Client: The target is a DUF2188 domain-containing protein from Methylocystaceae, with this sequence: MATETIHIFQAWSAGKGNRLRAEAPIRFKSAAEAKGRAERGAEKFAGVVAISQVVDVDTGEVDENATVLFRAGRTPAEFGE

The starting antibody Fv, numbered sequentially along each chain, is: VH: QVQLQQSGADLVRPGASVKLSCTASGFTGIVYFIHWVKQRPEQGLEWIGRILSPLGETKYAPKFQDKATLTADTSSNTAYLQLSSLTSEDTAVYYCGRRNKYISWGQGTTLTVSS VL: DIVMTQSQKLMSTSVGDRVSITCKASQIIGHRVAWYQQKPGQSPKPLIYLGSQRVTGVPDRFTGSGSGTDFTLTINNVQSDDLADYFCLQNYTSYQTFGAGTKLELK

Predicted starting complex, target first:
């Protein structure tokens, strides 16, 4: 099987002015774990997201249509409002 | 559109190490692959390896296993190629490229290894 | 290792001609071939992926064909802007391999 789904928590902190600074993202074994981490982080960061994303680990292809599991606060527009 | 900006040309001595950089501008997504290739005029293009950003998982061509080290800094959207124990055979143009269905390449970095 | 062979190193053509550039894989790789164009002093530009899929913005006079081991990039109605090196890339394995390239020049 070349295709895997990975689950990621990403946070952003407030930077200068209205800019966002990306934190190092964290991978989890399950969607539920990534979602839970984002829920717990929502009050600590300017914005958070948990996503699931399909990759082909053999070819290096990425399905750029990520599944948003949870989102709160200020995030890049690609994750919705 | 995502654009890759590579570090400038470098001239180094044999035996040294060098670290070449590749910075993405624009939103790249959270997960993406960065590939590195070496191009010499008479040798064509050789695949060095790739790194899965932001997780840091790497794969290398066997020829480069002991020559190259790929790393990434997710806070700056920058990938790095470190080359060690440089010789004249390392003189080349090095490209980084972001992969989705195909690879889109940066502008290249010329490395010259000379006494 | 999968070897990608481009048997023609240099091809001479004229504006308006049709040119076919070939690439042969050392094993069956399905349709997992990409084609790139490179002009002197420039980085490679993607043209075709998955054997026959045209990259957005590439003119439709560029077509990719073939499957298995034998692949062809065809350029119809060659323009002077098409003078470049052309090479294939296999992405069937995570360890990727390039053809040596075919230079297209005007007669």
């Amino acid at each position: 099987m070349a295709t895997e789904t990975i689950h990621i928590f990403q946070a952003w902190s407030a930077g200068k002015g209205n800019r966002l600074r990306a934190e190092a993202p964290i991978r989890f074994k399950s969607a539920a774990e990534a979602k839970g981490r984002a829920e717990r982080g929502a009050e600590k960061f300017a914005g958070v997201v948990a996503i699931s994303q399909v990759v082909d680990v053999d070819t290096g292809e990425v399905d750029e249509n990520a599944t948003v599991l949870f989102r709160a606060g200020r995030t890049p527009a690609e994750f919705g409002e | 559109q995502v654009q890759l900006q590579q570090s400038g040309a470098d001239l180094v001595r044999p035996g040294a190490s060098v670290k070449l950089s590749c910075t993405a501008s624009g939103f790249t997504g959270i997960v993406y692959f960065i590939h590195w290739v070496k191009q010499r005029p008479e040798q064509g293009l050789e695949w060095i390896g790739r790194i899965l950003s932001p997780l840091g998982e790497t794969k290398y061509a066997p020829k480069f296993q002991d020559k190259a080290t790929l790393t990434a800094d997710t806070s700056s959207n920058t990938a790095y190629l470190q080359l060690s124990s440089l010789t004249s055979e390392d003189t080349a143009v090095y490209y980084c490229g972001r992969r989705n269905k195909y690879i889109s390449w940066g502008q290249g970095t010329t490395l010259t290894v000379s006494s | 290792d999968i070897v990608m062979t481009q048997s023609q190193k240099l091809m001479s053509t004229s504006v308006g001609d049709r040119v076919s550039i070939t690439c042969k894989a050392s094993q069956i790789i399905g349709h997992r071939v990409a084609w790139y164009q490179q002009k002197p002093g420039q980085s490679p530009k993607p043209l075709i992926y998955l054997g026959s899929q045209r990259v957005t913005g590439v003119p439709d006079r560029f077509t990719g064909s073939g499957s298995g081991t034998d692949f062809t990039l065809t350029i119809n109605n060659v323009q002077s802007d098409d003078l470049a090196d052309y090479f294939c890339l296999q992405n069937y394995t995570s360890y990727q391999t390039f053809g040596a390239g075919t230079k297209l020049e005007l007669k």

Consultant: Every structure and outcome here is a computational prediction, untested by experiment.

Client: What happens with heavy-chain phenylalanine 27 to valine and valine 31 to phenylalanine, plus light-chain arginine 32 to histidine?

Consultant: Computed binding goes down sharply, and no reliable bound structure emerges. Originally, heavy-chain Phe27 rests on target Pro76, Glu78 and Phe79, heavy-chain Val31 meets target Ile6, and light-chain Arg32 forms a salt bridge with target Glu61. A ring at 31 might crowd the interface, but no mutation can be singled out. The starting design remains the current lead.

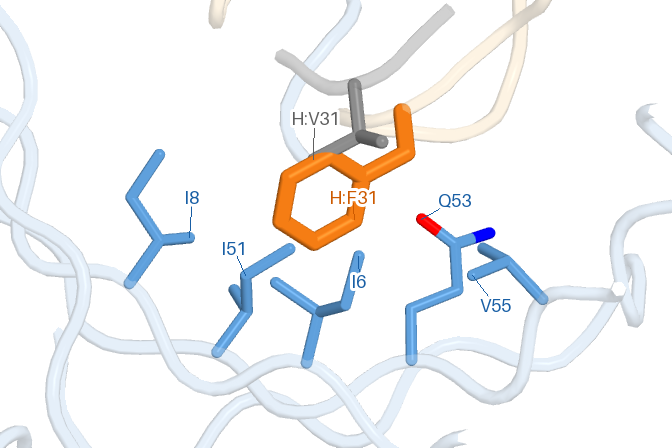
Heavy-chain valine 31 to phenylalanine near target Ile6, Ile8 and Gln53, with the old side chain gray, the new one orange and target residues blue. Dashes in these pictures mark polar contacts in a single prediction; some don't hold up in repeat predictions, and the text doesn't count them.

Client: How about heavy-chain isoleucine 30 to phenylalanine, tyrosine 32 to phenylalanine and arginine 98 to tyrosine?

Consultant: Computed binding holds about level, so the lead stays. In CDR-H1, Phe30 covers the same target patch as isoleucine: Ile8, Gln10, Ile51 and Phe79. That largely hydrophobic surface seems to accept either shape. Heavy-chain position 32 only grazes the target, and 98 makes no lasting contact with either side chain.

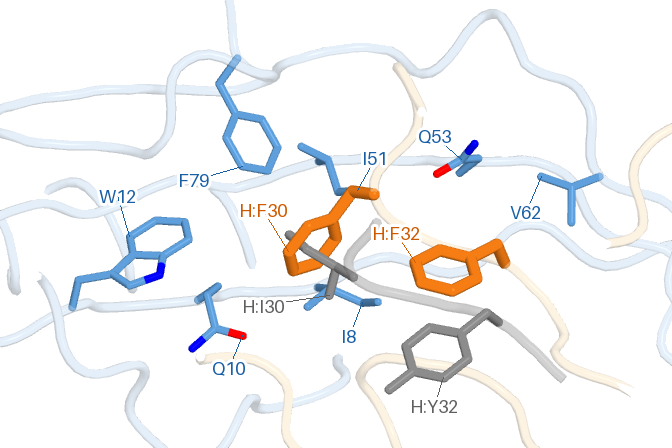
Heavy-chain isoleucine 30 and tyrosine 32, each to phenylalanine, with target Ile8, Ile51, Val62 and Phe79.

Client: And heavy-chain tyrosine 32 to phenylalanine alone?

Consultant: The calculation is indifferent, and the mutation is left out. Both rings just brush target Val62, suggesting that the hydroxyl contributes little.

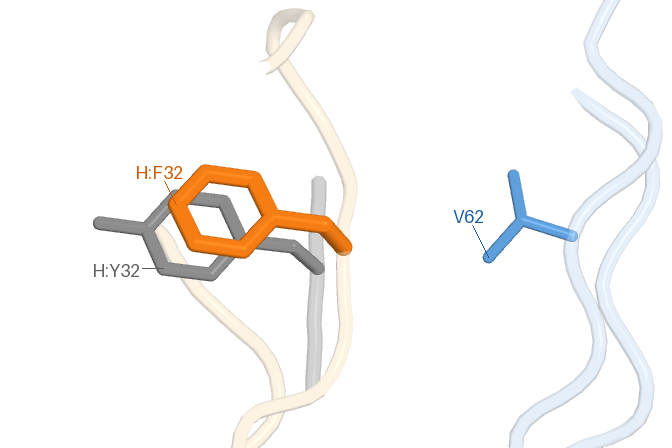
Heavy-chain tyrosine 32 to phenylalanine beside target Val62.

Client: What about heavy-chain glutamate 57 to aspartate, with light-chain leucine 50 to asparagine and serine 94 to histidine?

Consultant: Predicted stability barely moves, leaving the lead unchanged. The shorter heavy-chain Asp57 loses the salt bridge to target Arg27, which therefore looks dispensable. Light-chain position 50 stays marginal to target Glu61. Light-chain His94 keeps serine's packing and hydrogen bond with target Asp58; that bond joins two backbones and needs no particular side chain.

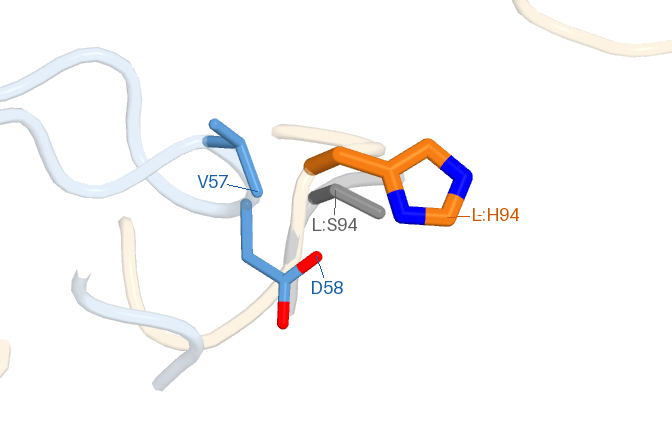
Light-chain serine 94 to histidine beside target Val57 and Asp58.

Client: What comes of heavy-chain tyrosine 32 to glycine, with light-chain threonine 93 to aspartate and glutamine 96 to leucine?

Consultant: This variant is disfavored by the calculation and dropped. Light-chain Asp93 puts a negative charge near target Asp58, and Leu96 loses glutamine's faint contact with target Thr59. Heavy-chain Gly32 may loosen CDR-H1, where Phe27 leaves target Glu78 and Phe79, although the loop gains hydrogen bonds to target Gln53. Any of these mutations could be responsible.

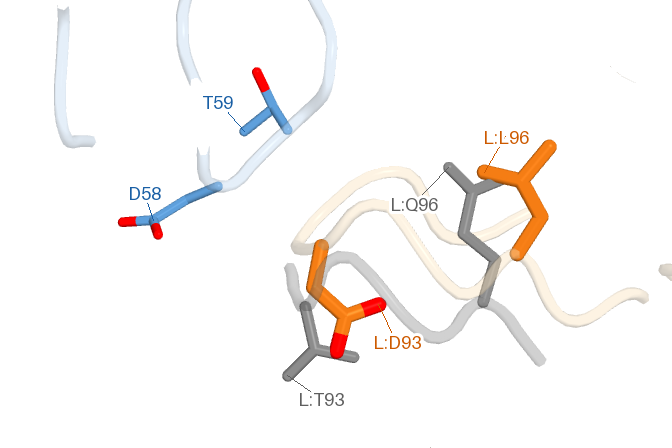
Light-chain threonine 93 to aspartate and glutamine 96 to leucine near target Asp58 and Thr59.

Client: Does heavy-chain asparagine 100 to aspartate matter?

Consultant: Computed binding is essentially unchanged, and asparagine stays. In CDR-H3, Asn100 packs against target Glu64 and hydrogen-bonds to it. Aspartate lacks the donor group and only skims target Glu61 and Val62, so that bond appears to add little.

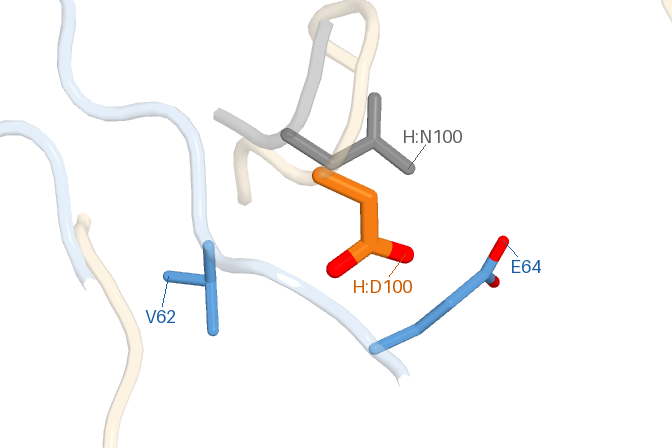
Heavy-chain asparagine 100 to aspartate near target Val62 and Glu64.

Client: How do heavy-chain proline 54 to methionine and arginine 99 to glutamine fare?

Consultant: They are predicted to stabilize the complex, and this variant becomes the current lead. In CDR-H3, Gln99 keeps arginine's hydrogen bond to the target Thr59 backbone and adds packing on Gly60, perhaps because a shorter side chain fits that loop more closely. In CDR-H2, Met54 lies on target Pro25 as proline did. Heavy-chain Leu55 shifts from target Arg27 to Pro25, and framework Thr74 reaches target Ala22 and Glu23. The credit belongs to the pair.

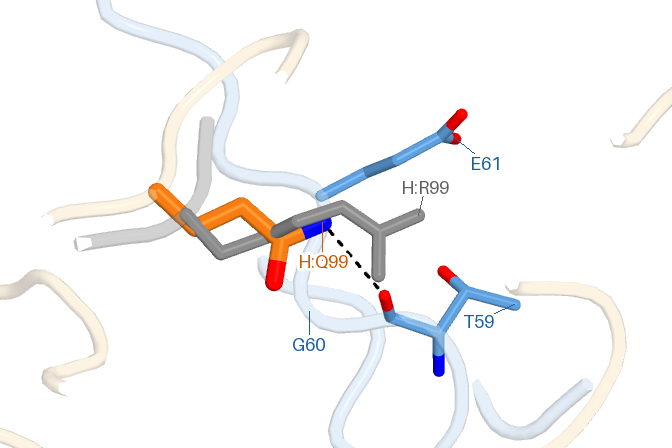
Heavy-chain arginine 99 to glutamine beside target Thr59, Gly60 and Glu61.

Client: What about heavy-chain isoleucine 30 to glutamate and valine 31 to threonine?

Consultant: The pair is strongly disfavored, gives no dependable pose and is discarded. In the lead, Ile30 covers the patch around target Ile8, Ile51 and Phe79, while Val31 meets target Ile6 and Gln53. Burying a charge and a hydroxyl against so much nonpolar surface is probably costly.

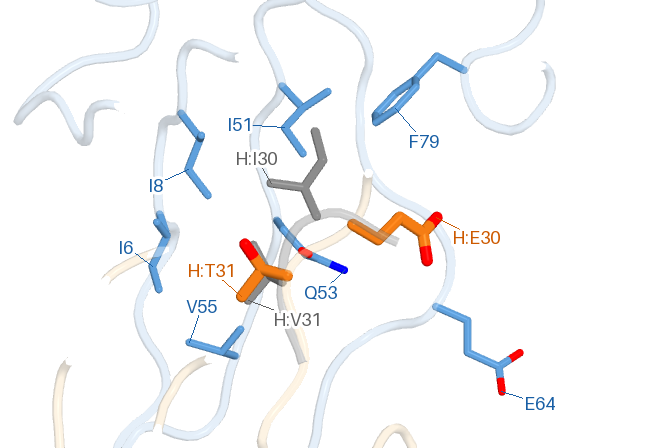
Heavy-chain isoleucine 30 to glutamate and valine 31 to threonine, with target Ile6, Ile8, Ile51 and Phe79.

Client: And light-chain arginine 32 to tyrosine?

Consultant: Computed binding goes up, making this the current lead. In CDR-L1, Tyr32 gives up the salt bridge to target Glu61 but keeps the packing on target Met1 and Thr59. Light-chain Asn91 gains a hydrogen bond to the target Thr59 backbone. The ring may seat this loop better, outweighing the lost charge pair.

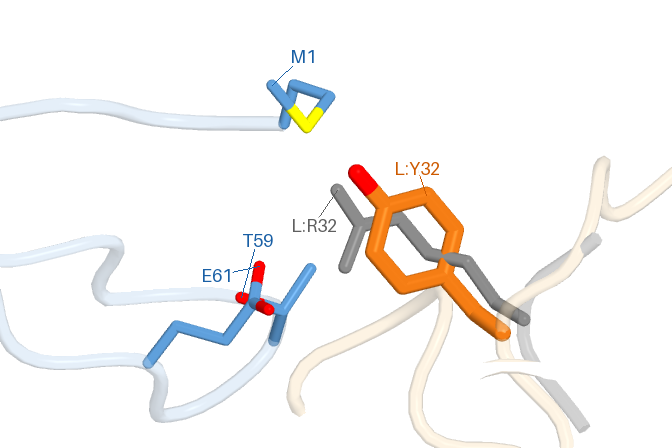
Light-chain arginine 32 to tyrosine with target Met1, Thr59 and Glu61.

Client: What follows from heavy-chain valine 31 to isoleucine and leucine 52 to phenylalanine, plus light-chain tyrosine 32 to phenylalanine?

Consultant: They are predicted to destabilize the complex, so the lead stands. Heavy-chain Ile31 extends valine's contacts to target Ile8, Val55 and Val62, and Phe52 packs on target Ile6, which leucine hardly reached. Light-chain Phe32 still meets target Met1 and Thr59. These contacts don't explain the decline; crowding or the missing hydroxyl might.

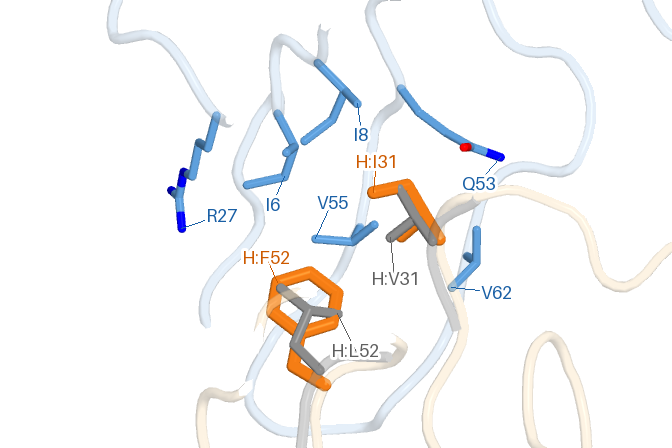
Heavy-chain valine 31 to isoleucine and leucine 52 to phenylalanine near target Ile6, Ile8 and Val55.

Client: How does heavy-chain phenylalanine 27 to asparagine do?

Consultant: The calculation shows no real preference, and phenylalanine is retained. Asn27 keeps contact with target Glu78 while losing Pro76 and Phe79, so an aromatic ring seems optional here.

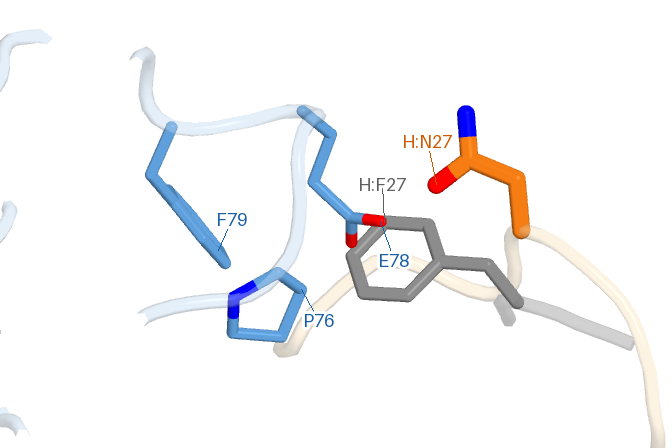
Heavy-chain phenylalanine 27 to asparagine near target Pro76, Glu78 and Phe79.

Client: What about heavy-chain tyrosine 32 to phenylalanine and leucine 52 to proline, with light-chain tyrosine 32 to aspartate?

Consultant: Computed binding goes down steeply, and the variant is set aside. Light-chain Asp32 trades packing on target Met1 and Thr59 for likely repulsion from Glu61. Heavy-chain Pro52 loses a faint contact with target Ile6 and may distort CDR-H2, where Leu55 leaves target Pro25 and Glu57 loses target Arg27. Heavy-chain Phe32 was neutral alone earlier, so suspicion falls on the other two.

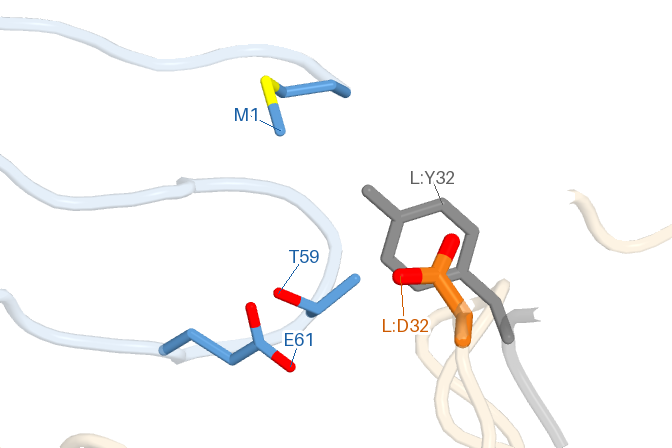
Light-chain tyrosine 32 to aspartate with target Met1, Thr59 and Glu61.

Client: What happens with heavy-chain isoleucine 30 to glycine and phenylalanine 33 to tyrosine, plus light-chain serine 94 to alanine?

Consultant: The calculation favors this variant, which becomes the current lead. Heavy-chain Gly30 gives up isoleucine's packing, apparently letting CDR-H1 settle closer: the Gly29 backbone now hydrogen-bonds to the target Glu78 backbone, and the Val31 backbone to target Gln53. Heavy-chain Met54 moves from target Pro25 to Gln10, part of the vacated patch. Heavy-chain Tyr33 still lies on target Gly60, and light-chain Ala94 keeps the backbone bond to target Asp58 while losing its packing there. Their separate contributions are unknown.

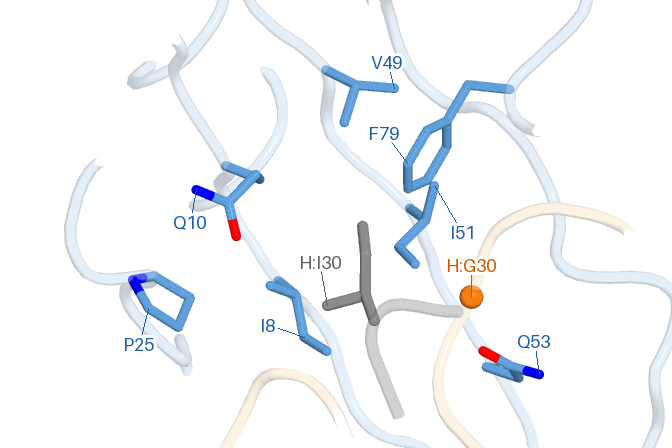
Heavy-chain isoleucine 30 to glycine with target Ile8, Gln10, Ile51, Gln53 and Phe79.

Client: And light-chain asparagine 91 to histidine?

Consultant: Predicted stability stays about the same, so Asn91 remains. In CDR-L3, histidine preserves the hydrogen bond to the target Thr59 backbone but loses the packing on that residue. Either donor seems adequate.

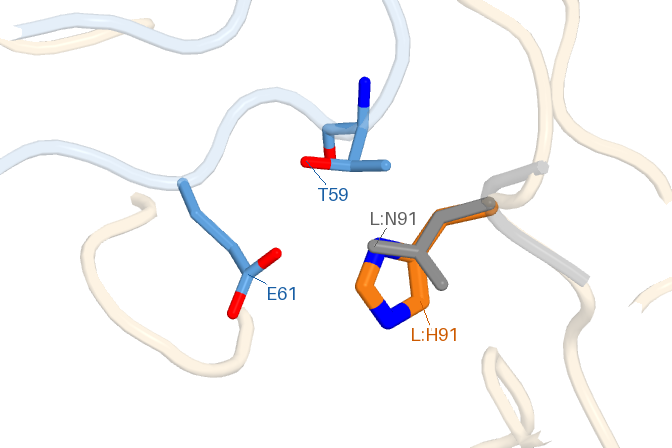
Light-chain asparagine 91 to histidine near target Thr59 and Glu61.

Client: What does heavy-chain tyrosine 33 to leucine do?

Consultant: It is predicted to destabilize the complex severely and is not kept. Leu33 still touches target Gly60, but the heavy chain shifts: Val31 loses packing on target Gln53, Arg50 its hydrogen bond to target Val57, and Leu55 its contact with target Ile6. New contacts to target Trp12, Leu20 and Ile51 don't compensate. Glycine leaves its backbone exposed, and a flat ring probably covers it better than branched leucine.

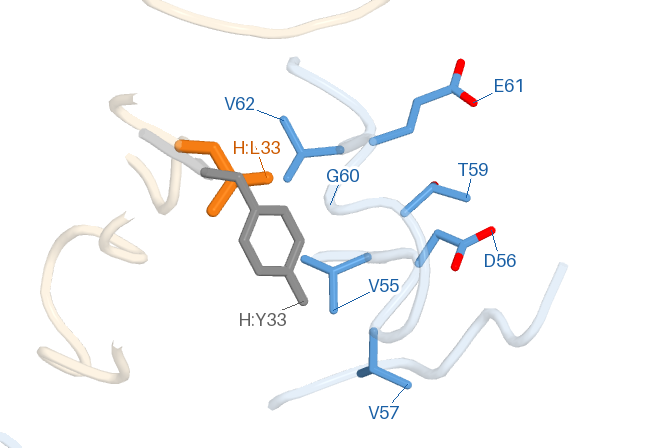
Heavy-chain tyrosine 33 to leucine with target Val57, Thr59, Gly60 and Val62.

Client: Which design is best overall?

Consultant: The current lead, with heavy-chain Gly30, Tyr33, Met54 and Gln99 and light-chain Tyr32 and Ala94. Its modelled interface is confident, and computed binding is far above the start. Its sequence is: VH: QVQLQQSGADLVRPGASVKLSCTASGFTGGVYYIHWVKQRPEQGLEWIGRILSMLGETKYAPKFQDKATLTADTSSNTAYLQLSSLTSEDTAVYYCGRQNKYISWGQGTTLTVSS VL: DIVMTQSQKLMSTSVGDRVSITCKASQIIGHYVAWYQQKPGQSPKPLIYLGSQRVTGVPDRFTGSGSGTDFTLTINNVQSDDLADYFCLQNYTAYQTFGAGTKLELK

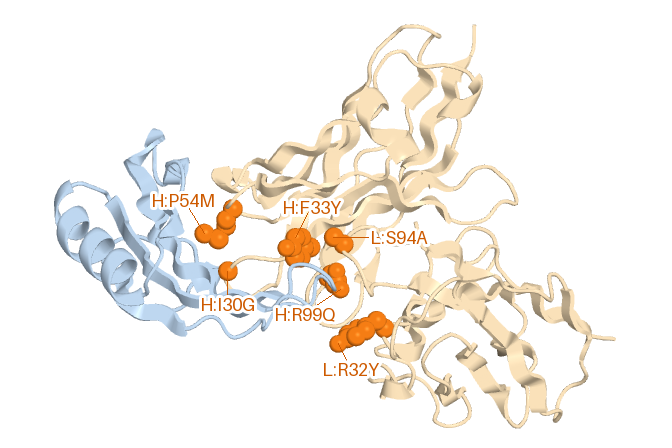
The final complex, with the target pale blue, the binder pale orange and side chains that differ from the start as orange spheres.

Client: So what does this target want from a binder?

Consultant: The predictions favor a close grip on the target loop from Val57 to Glu64, largely through its backbone. An aromatic ring at heavy-chain 33 covers Gly60, heavy-chain Gln99 and light-chain Asn91 donate hydrogen bonds to Thr59, and the light-chain 94 backbone pairs with Asp58. At light-chain 32, tyrosine is preferred over arginine, despite the lost salt bridge.

On the target's strands around Ile6, Ile8 and Gln53, they favor nonpolar heavy-chain Val31, Met54 and Leu55. Position 30 accepts a large hydrophobic residue, though the best combination has glycine there and backbone hydrogen bonds on either side. Heavy-chain 27, 57 and 100 tolerate the substitutions tried.

The clearest thing to avoid is leucine in place of the ring at heavy-chain 33. With less certainty, since these come from combined mutations, the predictions also disfavor charged or polar side chains at heavy-chain 30 and 31, extra bulk at 31, phenylalanine or proline at 52, and acidic light-chain residues facing target Asp58 or Glu61.